# Side-chain swaps in a minibinder against D-threitol dehydrogenase

The target is D-threitol dehydrogenase from Bacillaceae.

Target sequence: MGFQGYDKNFNITEKVAVVTGGASGIGKAIAELYIEKGAKVAIFDQKDGVTEIAQEWSMKDSIGVPCDITSNESMDQAIQKVREHFGKIDILVNCAGIALLDDAENISDEYWQKTMEVNLTGSFKMCQKVGHLMIEQGTGGNIINLASQAALMALDDHVAYAASKAAILGMTKVLAYEWAQFDIKVNTISPTVILTELGKKAWAGEKGEQAKKEIPLGRFGYPEEVAAIALFLASDATNLITGENIVMDGGNTIK

Starting binder sequence: MRRLSPDEPFLDLLPDEDRAFLLEVIAQGAAVVVDAEDYLLISLGDGVALSVDKDVGDDEELDIIPASNGFLYAKKRPRRRR

Backbone model:
Amino acid sequence: MGFQGYDKNFNITEKVAVVTGGASGIGKAIAELYIEKGAKVAIFDQKDGVTEIAQEWSMKDSIGVPCDITSNESMDQAIQKVREHFGKIDILVNCAGIALLDDAENISDEYWQKTMEVNLTGSFKMCQKVGHLMIEQGTGGNIINLASQAALMALDDHVAYAASKAAILGMTKVLAYEWAQFDIKVNTISPTVILTELGKKAWAGEKGEQAKKEIPLGRFGYPEEVAAIALFLASDATNLITGENIVMDGGNTIK
Amino acid sequence: MRRLSPDEPFLDLLPDEDRAFLLEVIAQGAAVVVDAEDYLLISLGDGVALSVDKDVGDDEELDIIPASNGFLYAKKRPRRRR
């Protein structure tokens, strides 16, 4: 566990990464950057065409696996495919998630339960299954869980989402503490609004301008900016960072 | 997983601008990821999802509201006078 230096270009050459929710948005940007930096990447997603998306990056160094993170069987099968194809897992990024939003007094039991099932339980189960493998491998690891600014500040209609994301912060601290003995680092990234091309249309106009005014740096983030943090946390430059929450919100939560 | 239909009942509950936006995305292949008893979860593409509560009262309409991480939801509101 001693310091052995690090690649100054943050290459993660020959590391095997699993990215849940990797077929689109933030997860896709992370997967693409990891491949650019020399990793082998498996994306897990329910989206049709996940296999083809990964094949476009690399026939050799990336695979796409259909996976429902609310199903133990689905997760076990997907992890086994990664083991068969790449032989190990060094990095897990839990990026899959949903937002089912309503006024606190009106939110349905199904919205609440599904939010917890996907965001919290699904992320924990992936951590547990991959963490068990990393312990068995004896080569350490990095686990990166996507939380949100909603874990740290109030947003209208976010009661279930915020609860699930705040719980991920607590879960991450315990996993980091317990798995430090195995050289497994576990951290979170908590972004503000992250803007995709379709999101640009949805946030256009007065609503978007008002939301940007609330952010001290005056803008939303981009998937590539989250990917940069995910690369940093996966690299050997940050092996002393564990149990930490990296907030990239333009100052929104400390204002 | 099924294609989102341009005939979905909730589309008639939206302001014209929001309805036009969704009809455009439907033409591009938006898909229902979850069709539960009381809600829909829809993939619009590009990592954007939309949640829609099916239990909308006769005195209610819907607005499309942006949320964290680029997700959208259809929020119930009281029907405006006509």

All structures and binding effects described here are computed predictions, not laboratory measurements.

## V48M/A49Q/N69M

All told, the V48M/A49Q/N69M mutant is predicted to bind more strongly than the starting design. Binder M48 keeps valine's contact with target L198 and also reaches G199. Binder Q49, unlike alanine, hydrogen-bonds to the target's G97 backbone and rests against I98. At binder position 69, a scarcely engaged asparagine gives way to a methionine lying against target I26 and P191. The longer side chains probably fill unused space, though their contributions cannot be separated. This mutant becomes the running best.

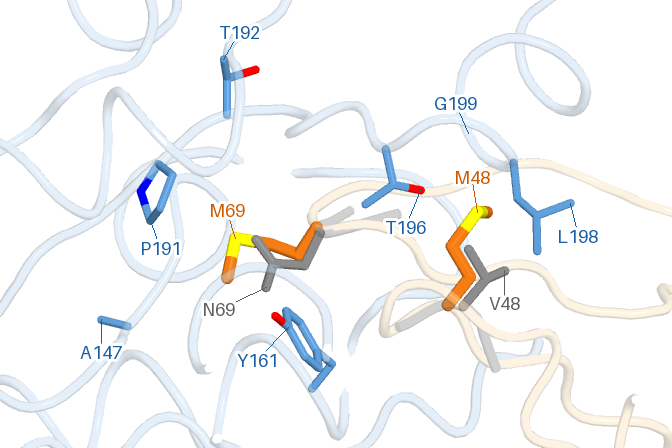
N69M and V48M near target P191, L198 and G199, with old side chains gray, new ones orange and target residues blue. Here and below, any dashes link polar atoms that lie close in one sampled model; a bond that most other predictions lack is treated as absent in the text.

## P66I

P66I renders the binder less sticky toward the target than the running best, by prediction. Isoleucine keeps proline's contact with target W203 and adds K207, but binder L72 leaves target A202 and binder F71 leaves target G97. Proline's rigid ring may help position these neighbours.

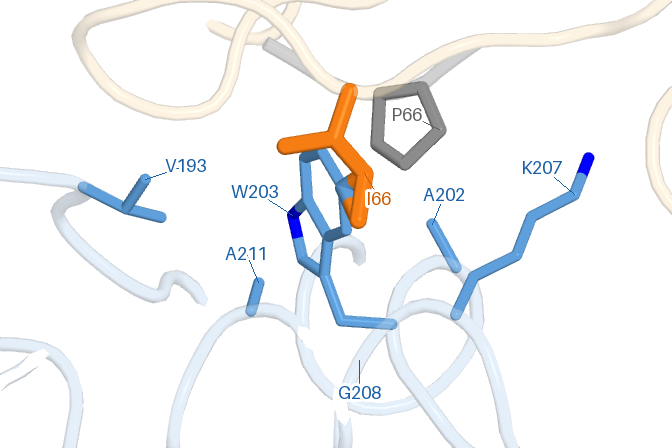
P66I beside target A202, W203 and K207.

## G47Q/S68F

In the G47Q/S68F mutant, predicted recognition of the target is far poorer. In the running best, the binder's G47 backbone hydrogen-bonds to target S24, and binder S68 to target Q149. The mutant has no reliable bound structure. Phenylalanine lacks serine's hydroxyl, and either enlargement could crowd the interface.

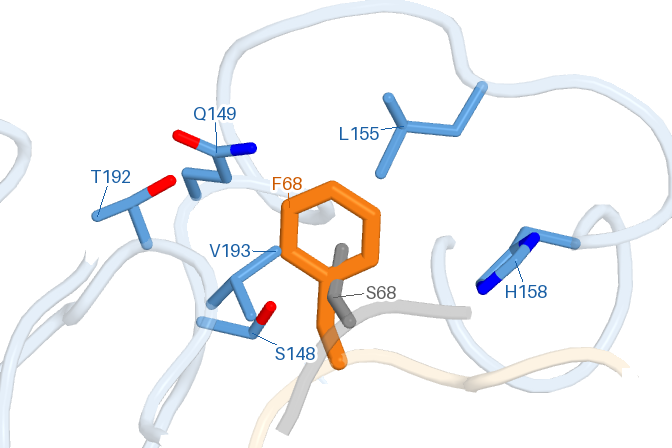
S68F among target Q149, L155 and H158.

## M48Y/S51Y

Mutant M48Y/S51Y is computed to be strongly affinity-lowering. Before the swaps, binder M48 lies against target L198 and G199, while binder S51 only grazes target A99, L100, L101 and Y111. The mutant cannot be placed with confidence, so a lack of room for the rings is only a possibility.

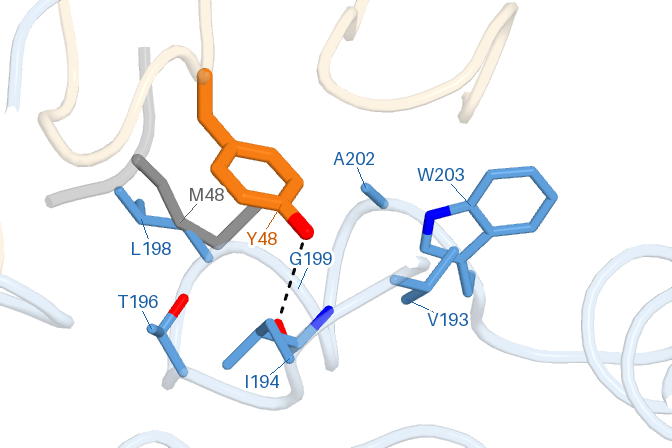
M48Y near target T196, L198 and G199.

## M1D/S68Y

Overall, M1D/S68Y is expected to bind more weakly than the running best. The binder's first residue trades contact with target K47 for a like charge near target D48. Binder Y68 meets target L155, V193 and W203 but loses serine's hydrogen bond to Q149. Repulsion, bulk or the missing bond could each be responsible.

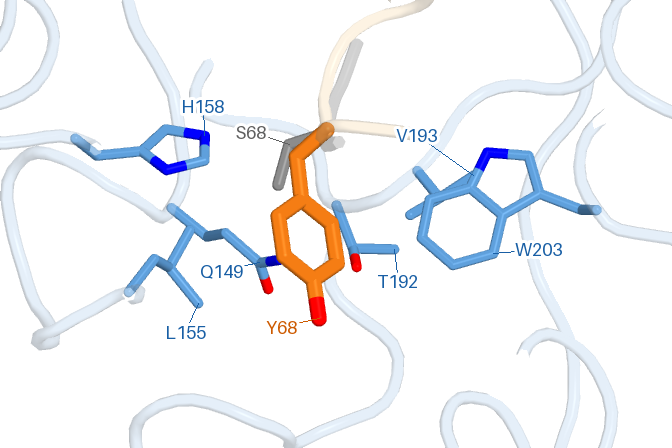
S68Y with target Q149, L155, V193 and W203.

## L44V/G70D/F71M

L44V/G70D/F71M loosens the binder's modelled grip on the target. Binder loop positions 44 and 70 make only marginal contact before and after. On the binder's fifth strand, M71 retains target I98 and A99 but loses G97 and Y161, suggesting that a flexible chain covers this patch less well than a flat ring.

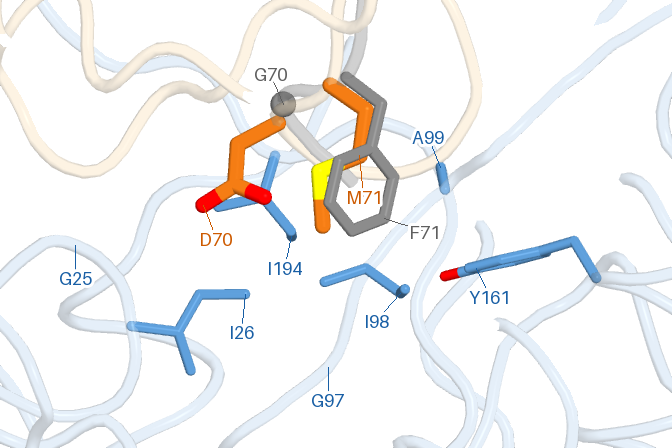
F71M and G70D near target I26, I98, A99 and Y161.

## D53R/A67W

With D53R/A67W, computed recognition of the target is poorer. Binder R53 replaces a like-charge pairing with a salt bridge to target D102, and also engages target Y111 and the N106 backbone. Binder W67 presses against target A99, L101, H158 and Y161, whereas alanine makes little contact. These apparent gains do not explain the result.

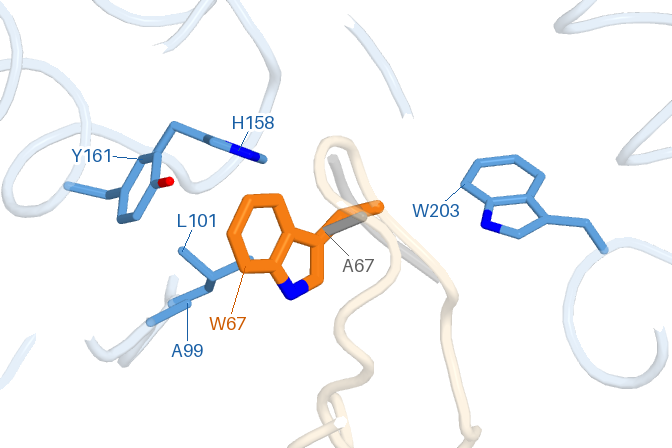
A67W among target A99, L101, H158 and Y161.

## V32Q/G70Q

Mutant V32Q/G70Q is predicted to be affinity-enhancing. Neither original residue engages the target much. Binder Q32, on the first strand, now touches target D48 and hydrogen-bonds to its backbone, and binder loop residue Q70 does the same with target I26. Glutamine's reach and amide plausibly suit these accessible backbone groups. Although the salt bridge from binder K75 to target D103 is lost, both swaps join the running best.

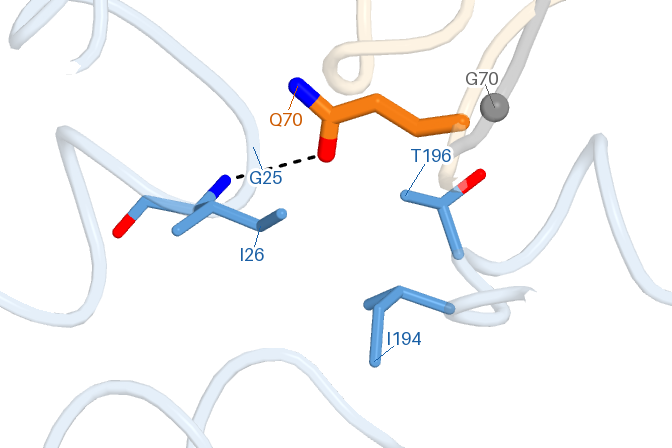
G70Q beside target G25, I26, I194 and T196.

## Y39Q/F71N

Taken together, Y39Q/F71N gives much weaker predicted binding. In the running best, binder Y39 lies against target L100, E110 and Y111, and binder F71 covers target G97, I98, A99 and Y161. No dependable pose emerges for the mutant, perhaps because polar amides cannot replace the broad surfaces of these rings.

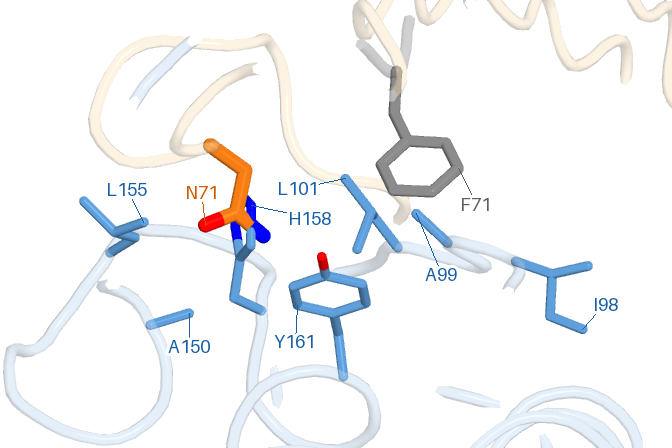
F71N laid onto the earlier design's pose, near target I98, A99 and Y161.

## Q32V/M48V/Q70M

Q32V/M48V/Q70M leaves the binder about as sticky as the running best, by prediction. Binder V32 loses target D48, and binder V48 keeps only target L198. Binder M70 gives up the backbone hydrogen bond but spreads across target G25, I26, I194 and T196. Gains may offset losses, or each swap may matter little. None is carried forward.

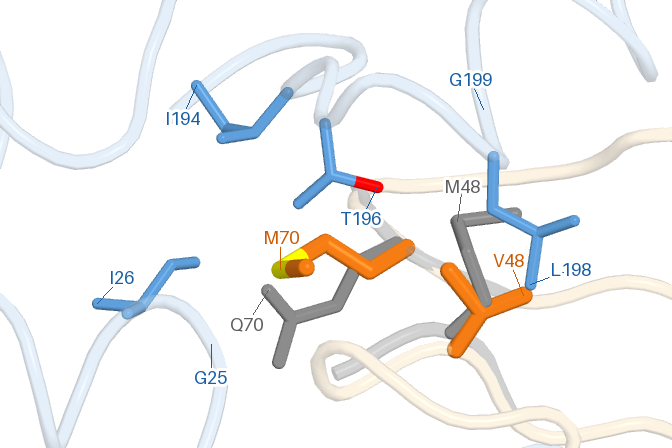
Q70M and M48V with target I26, I194, T196 and L198.

## D53K/A67G/Q70M

In the D53K/A67G/Q70M mutant, modelled recognition is essentially unchanged. Binder K53 turns the like-charge pairing with target D102 into a salt bridge, while binder position 67 remains marginal. Binder M70 again exchanges its hydrogen bond to target I26 for wider contact. The combination brings no net benefit, and the running best stands.

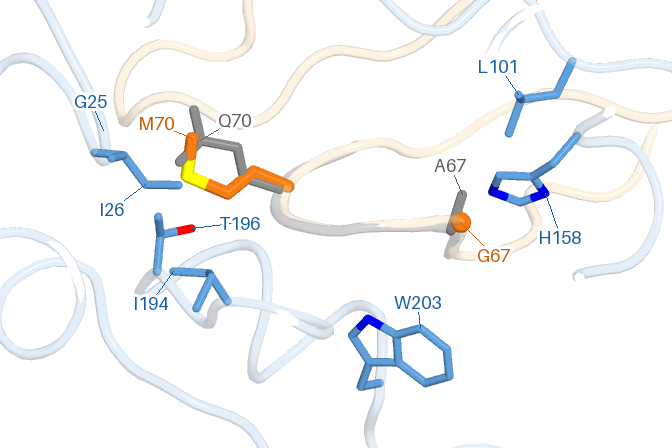
Q70M and A67G near target I26, L101, H158 and I194.

## L44K/A67Q

Mutant L44K/A67Q is expected to lower affinity sharply. Beforehand, binder L44 leans on target L198, and binder A67 just brushes target L101, H158, V193 and W203. The mutant's placement is uncertain. A charge beside the target leucine, or a longer side chain at binder position 67, may be hard to accommodate.

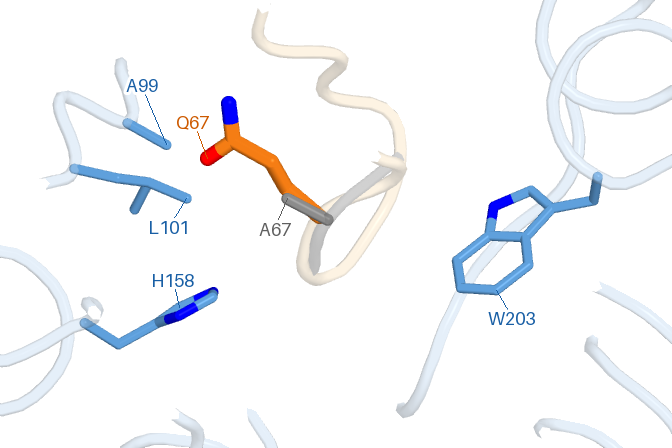
A67Q among target A99, L101, H158 and W203.

## P66S/F71Y

All told, the P66S/F71Y mutant is computed to bind far more weakly. Binder S66 keeps target W203 but lacks proline's contacts with A202 and K207, and nearby binder S68 disengages from target H158 and Y161. Binder Y71 preserves phenylalanine's contacts and adds a hydrogen bond to the target's G97 backbone. Losing proline is a plausible cause, given P66I, but the added hydroxyl may also carry a cost.

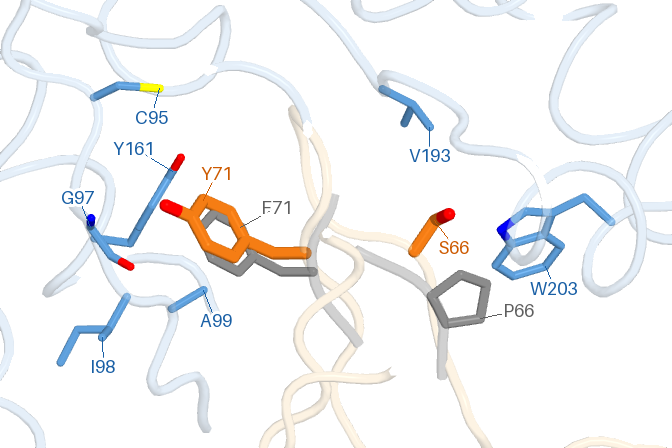
F71Y and P66S with target G97, Y161 and W203.

## Q32V/D38E/P66L

Q32V/D38E/P66L is predicted to make the binder far less sticky. The swaps remove the binder glutamine bonded to target D48, lengthen an acidic side chain already near target E110, and replace the proline resting on target A202, W203 and K207. The new contacts cannot be reliably modelled, though the outcome agrees with the earlier proline replacements.

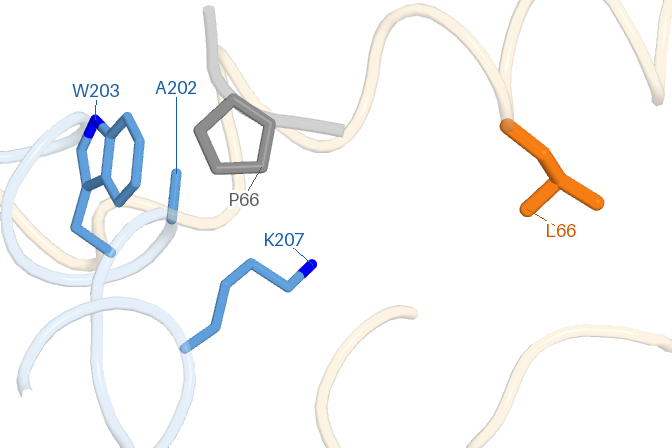
P66L laid onto the earlier design's pose, beside target A202, W203 and K207.

## S68T

In the S68T mutant, predicted recognition of the target is better. Serine, on the binder's fourth strand, touches target Y161 and forms a backbone hydrogen bond to target H158. Threonine keeps Y161, hydrogen-bonds to target Q149 instead and adds contact with target L155. Its extra methyl group probably supplies nonpolar contact while retaining a hydroxyl in a compact side chain. The swap enters the running best.

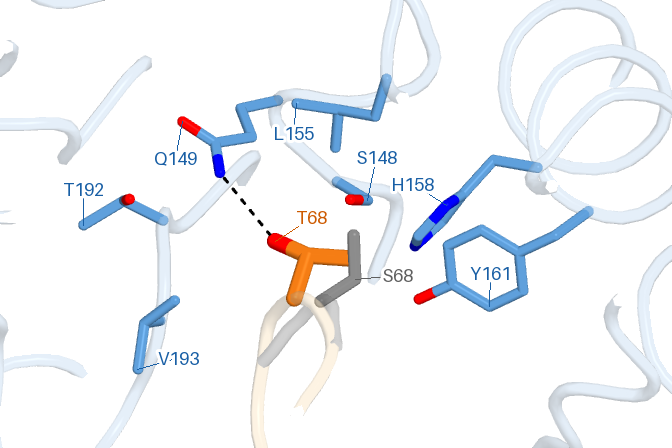
S68T among target Q149, L155, H158 and Y161.

## L41I/D46S/T68Q

Mutant L41I/D46S/T68Q is modelled as strongly affinity-lowering. Binder I41 keeps leucine's contacts with target I98 and L100, and binder Q68 still bonds to target Q149, though it leaves Y161. The clearest change is at binder position 46, where serine loses aspartate's hydrogen bonds to target T196 and the backbone of E197 and L198. A carboxylate suits the free backbone amides at the start of a helix, so its removal probably contributes.

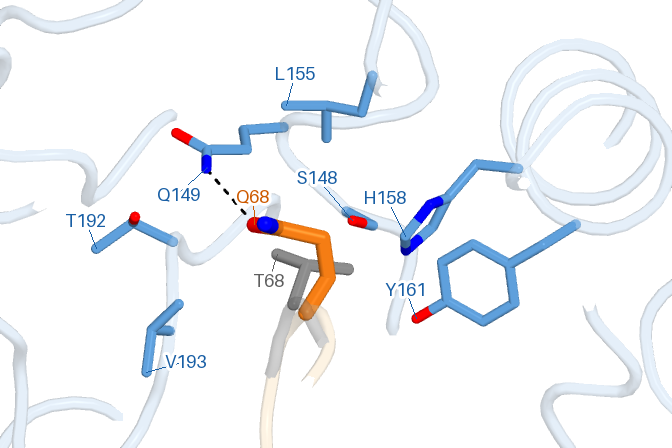
T68Q near target Q149, L155, H158 and Y161.

## K75S

The K75S mutant is expected to bind far more weakly than the running best. Binder K75, on the fifth strand, forms salt bridges with target D103 and D157. Serine is short and uncharged, and the mutant yields no trustworthy complex. This lone swap suggests that the acidic pair needs a positive partner with enough reach.

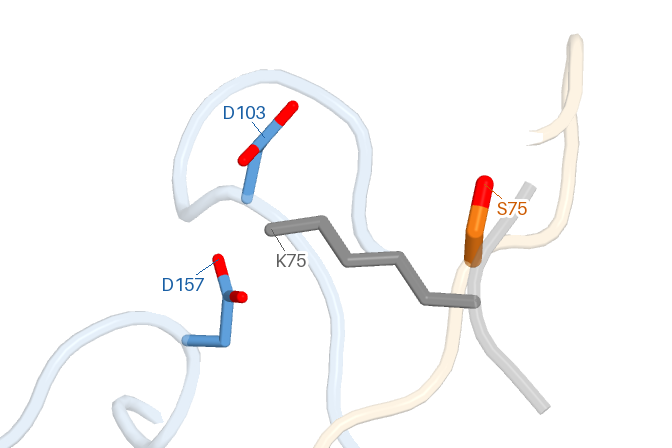
K75S opposite target D103 and D157.

## F21Q/F71D/L72G

F21Q/F71D/L72G greatly loosens the binder's predicted hold. Binder Q21 keeps target K201 but loses L198, binder D71 retains only target A99 from the ring's patch, and binder G72 no longer reaches target A202. Stripping away nonpolar surface, and placing a charge on that patch, probably account for the decline. The running best is unchanged.

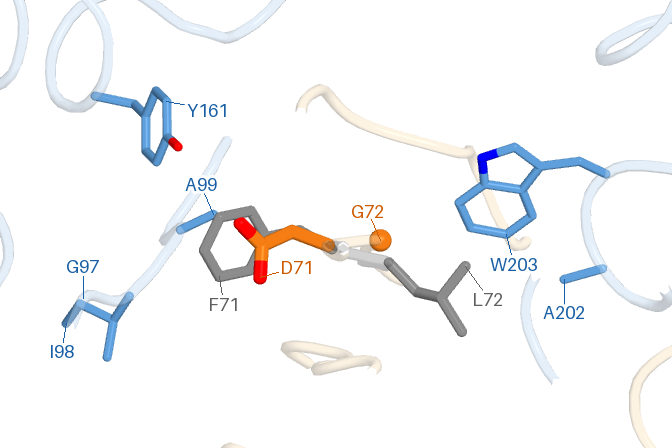
F71D and L72G with target I98, A99, Y161 and A202.

## V32Q/V48M/A49Q/S68T/N69M/G70Q combined

The overall best design carries these six swaps. It is predicted to bind far better than the start, and its interface is modelled with confidence.

Final binder sequence: MRRLSPDEPFLDLLPDEDRAFLLEVIAQGAAQVVDAEDYLLISLGDGMQLSVDKDVGDDEELDIIPATMQFLYAKKRPRRRR

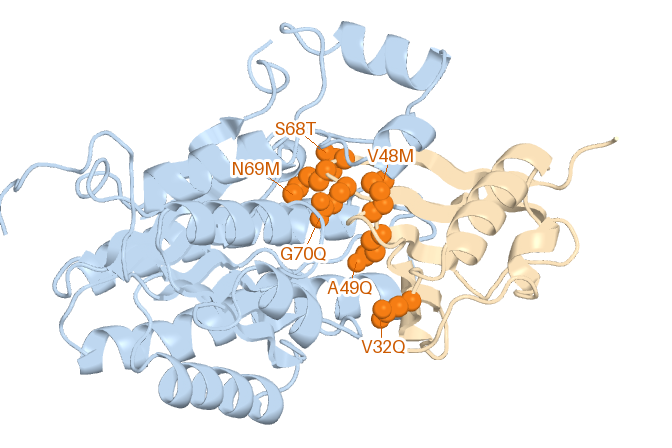
The whole final complex, with the target pale blue, the binder pale orange and side chains that differ from the start as orange spheres.

## What the target wants from a binder

The clearest preferences come from single swaps. The predictions favor lysine at binder position 75 facing target D103 and D157, proline at 66 against target W203, and a compact, hydroxyl-bearing threonine at 68 beside target Q149, L155 and Y161.

With less certainty, the combined swaps favor aromatic rings at binder F71, over target G97 to A99 and Y161, and at binder Y39, against target L100 and Y111. They also favor aspartate at binder position 46 to cap the helix following target T196, with nonpolar binder residues 21, 44 and 48 around target L198. Binder glutamines at 32, 49 and 70 reach target backbone groups, and methionines at 48 and 69 add contact, but none has a separately established benefit.

The predictions argue against removing the binder's K75 charge or P66 ring. Mutants that replace binder F71, or put large side chains at binder positions 67 or 68, all fare worse, although always alongside other swaps. Extra contacts alone are a poor guide: neither mutant that gains a salt bridge to target D102 improves predicted binding.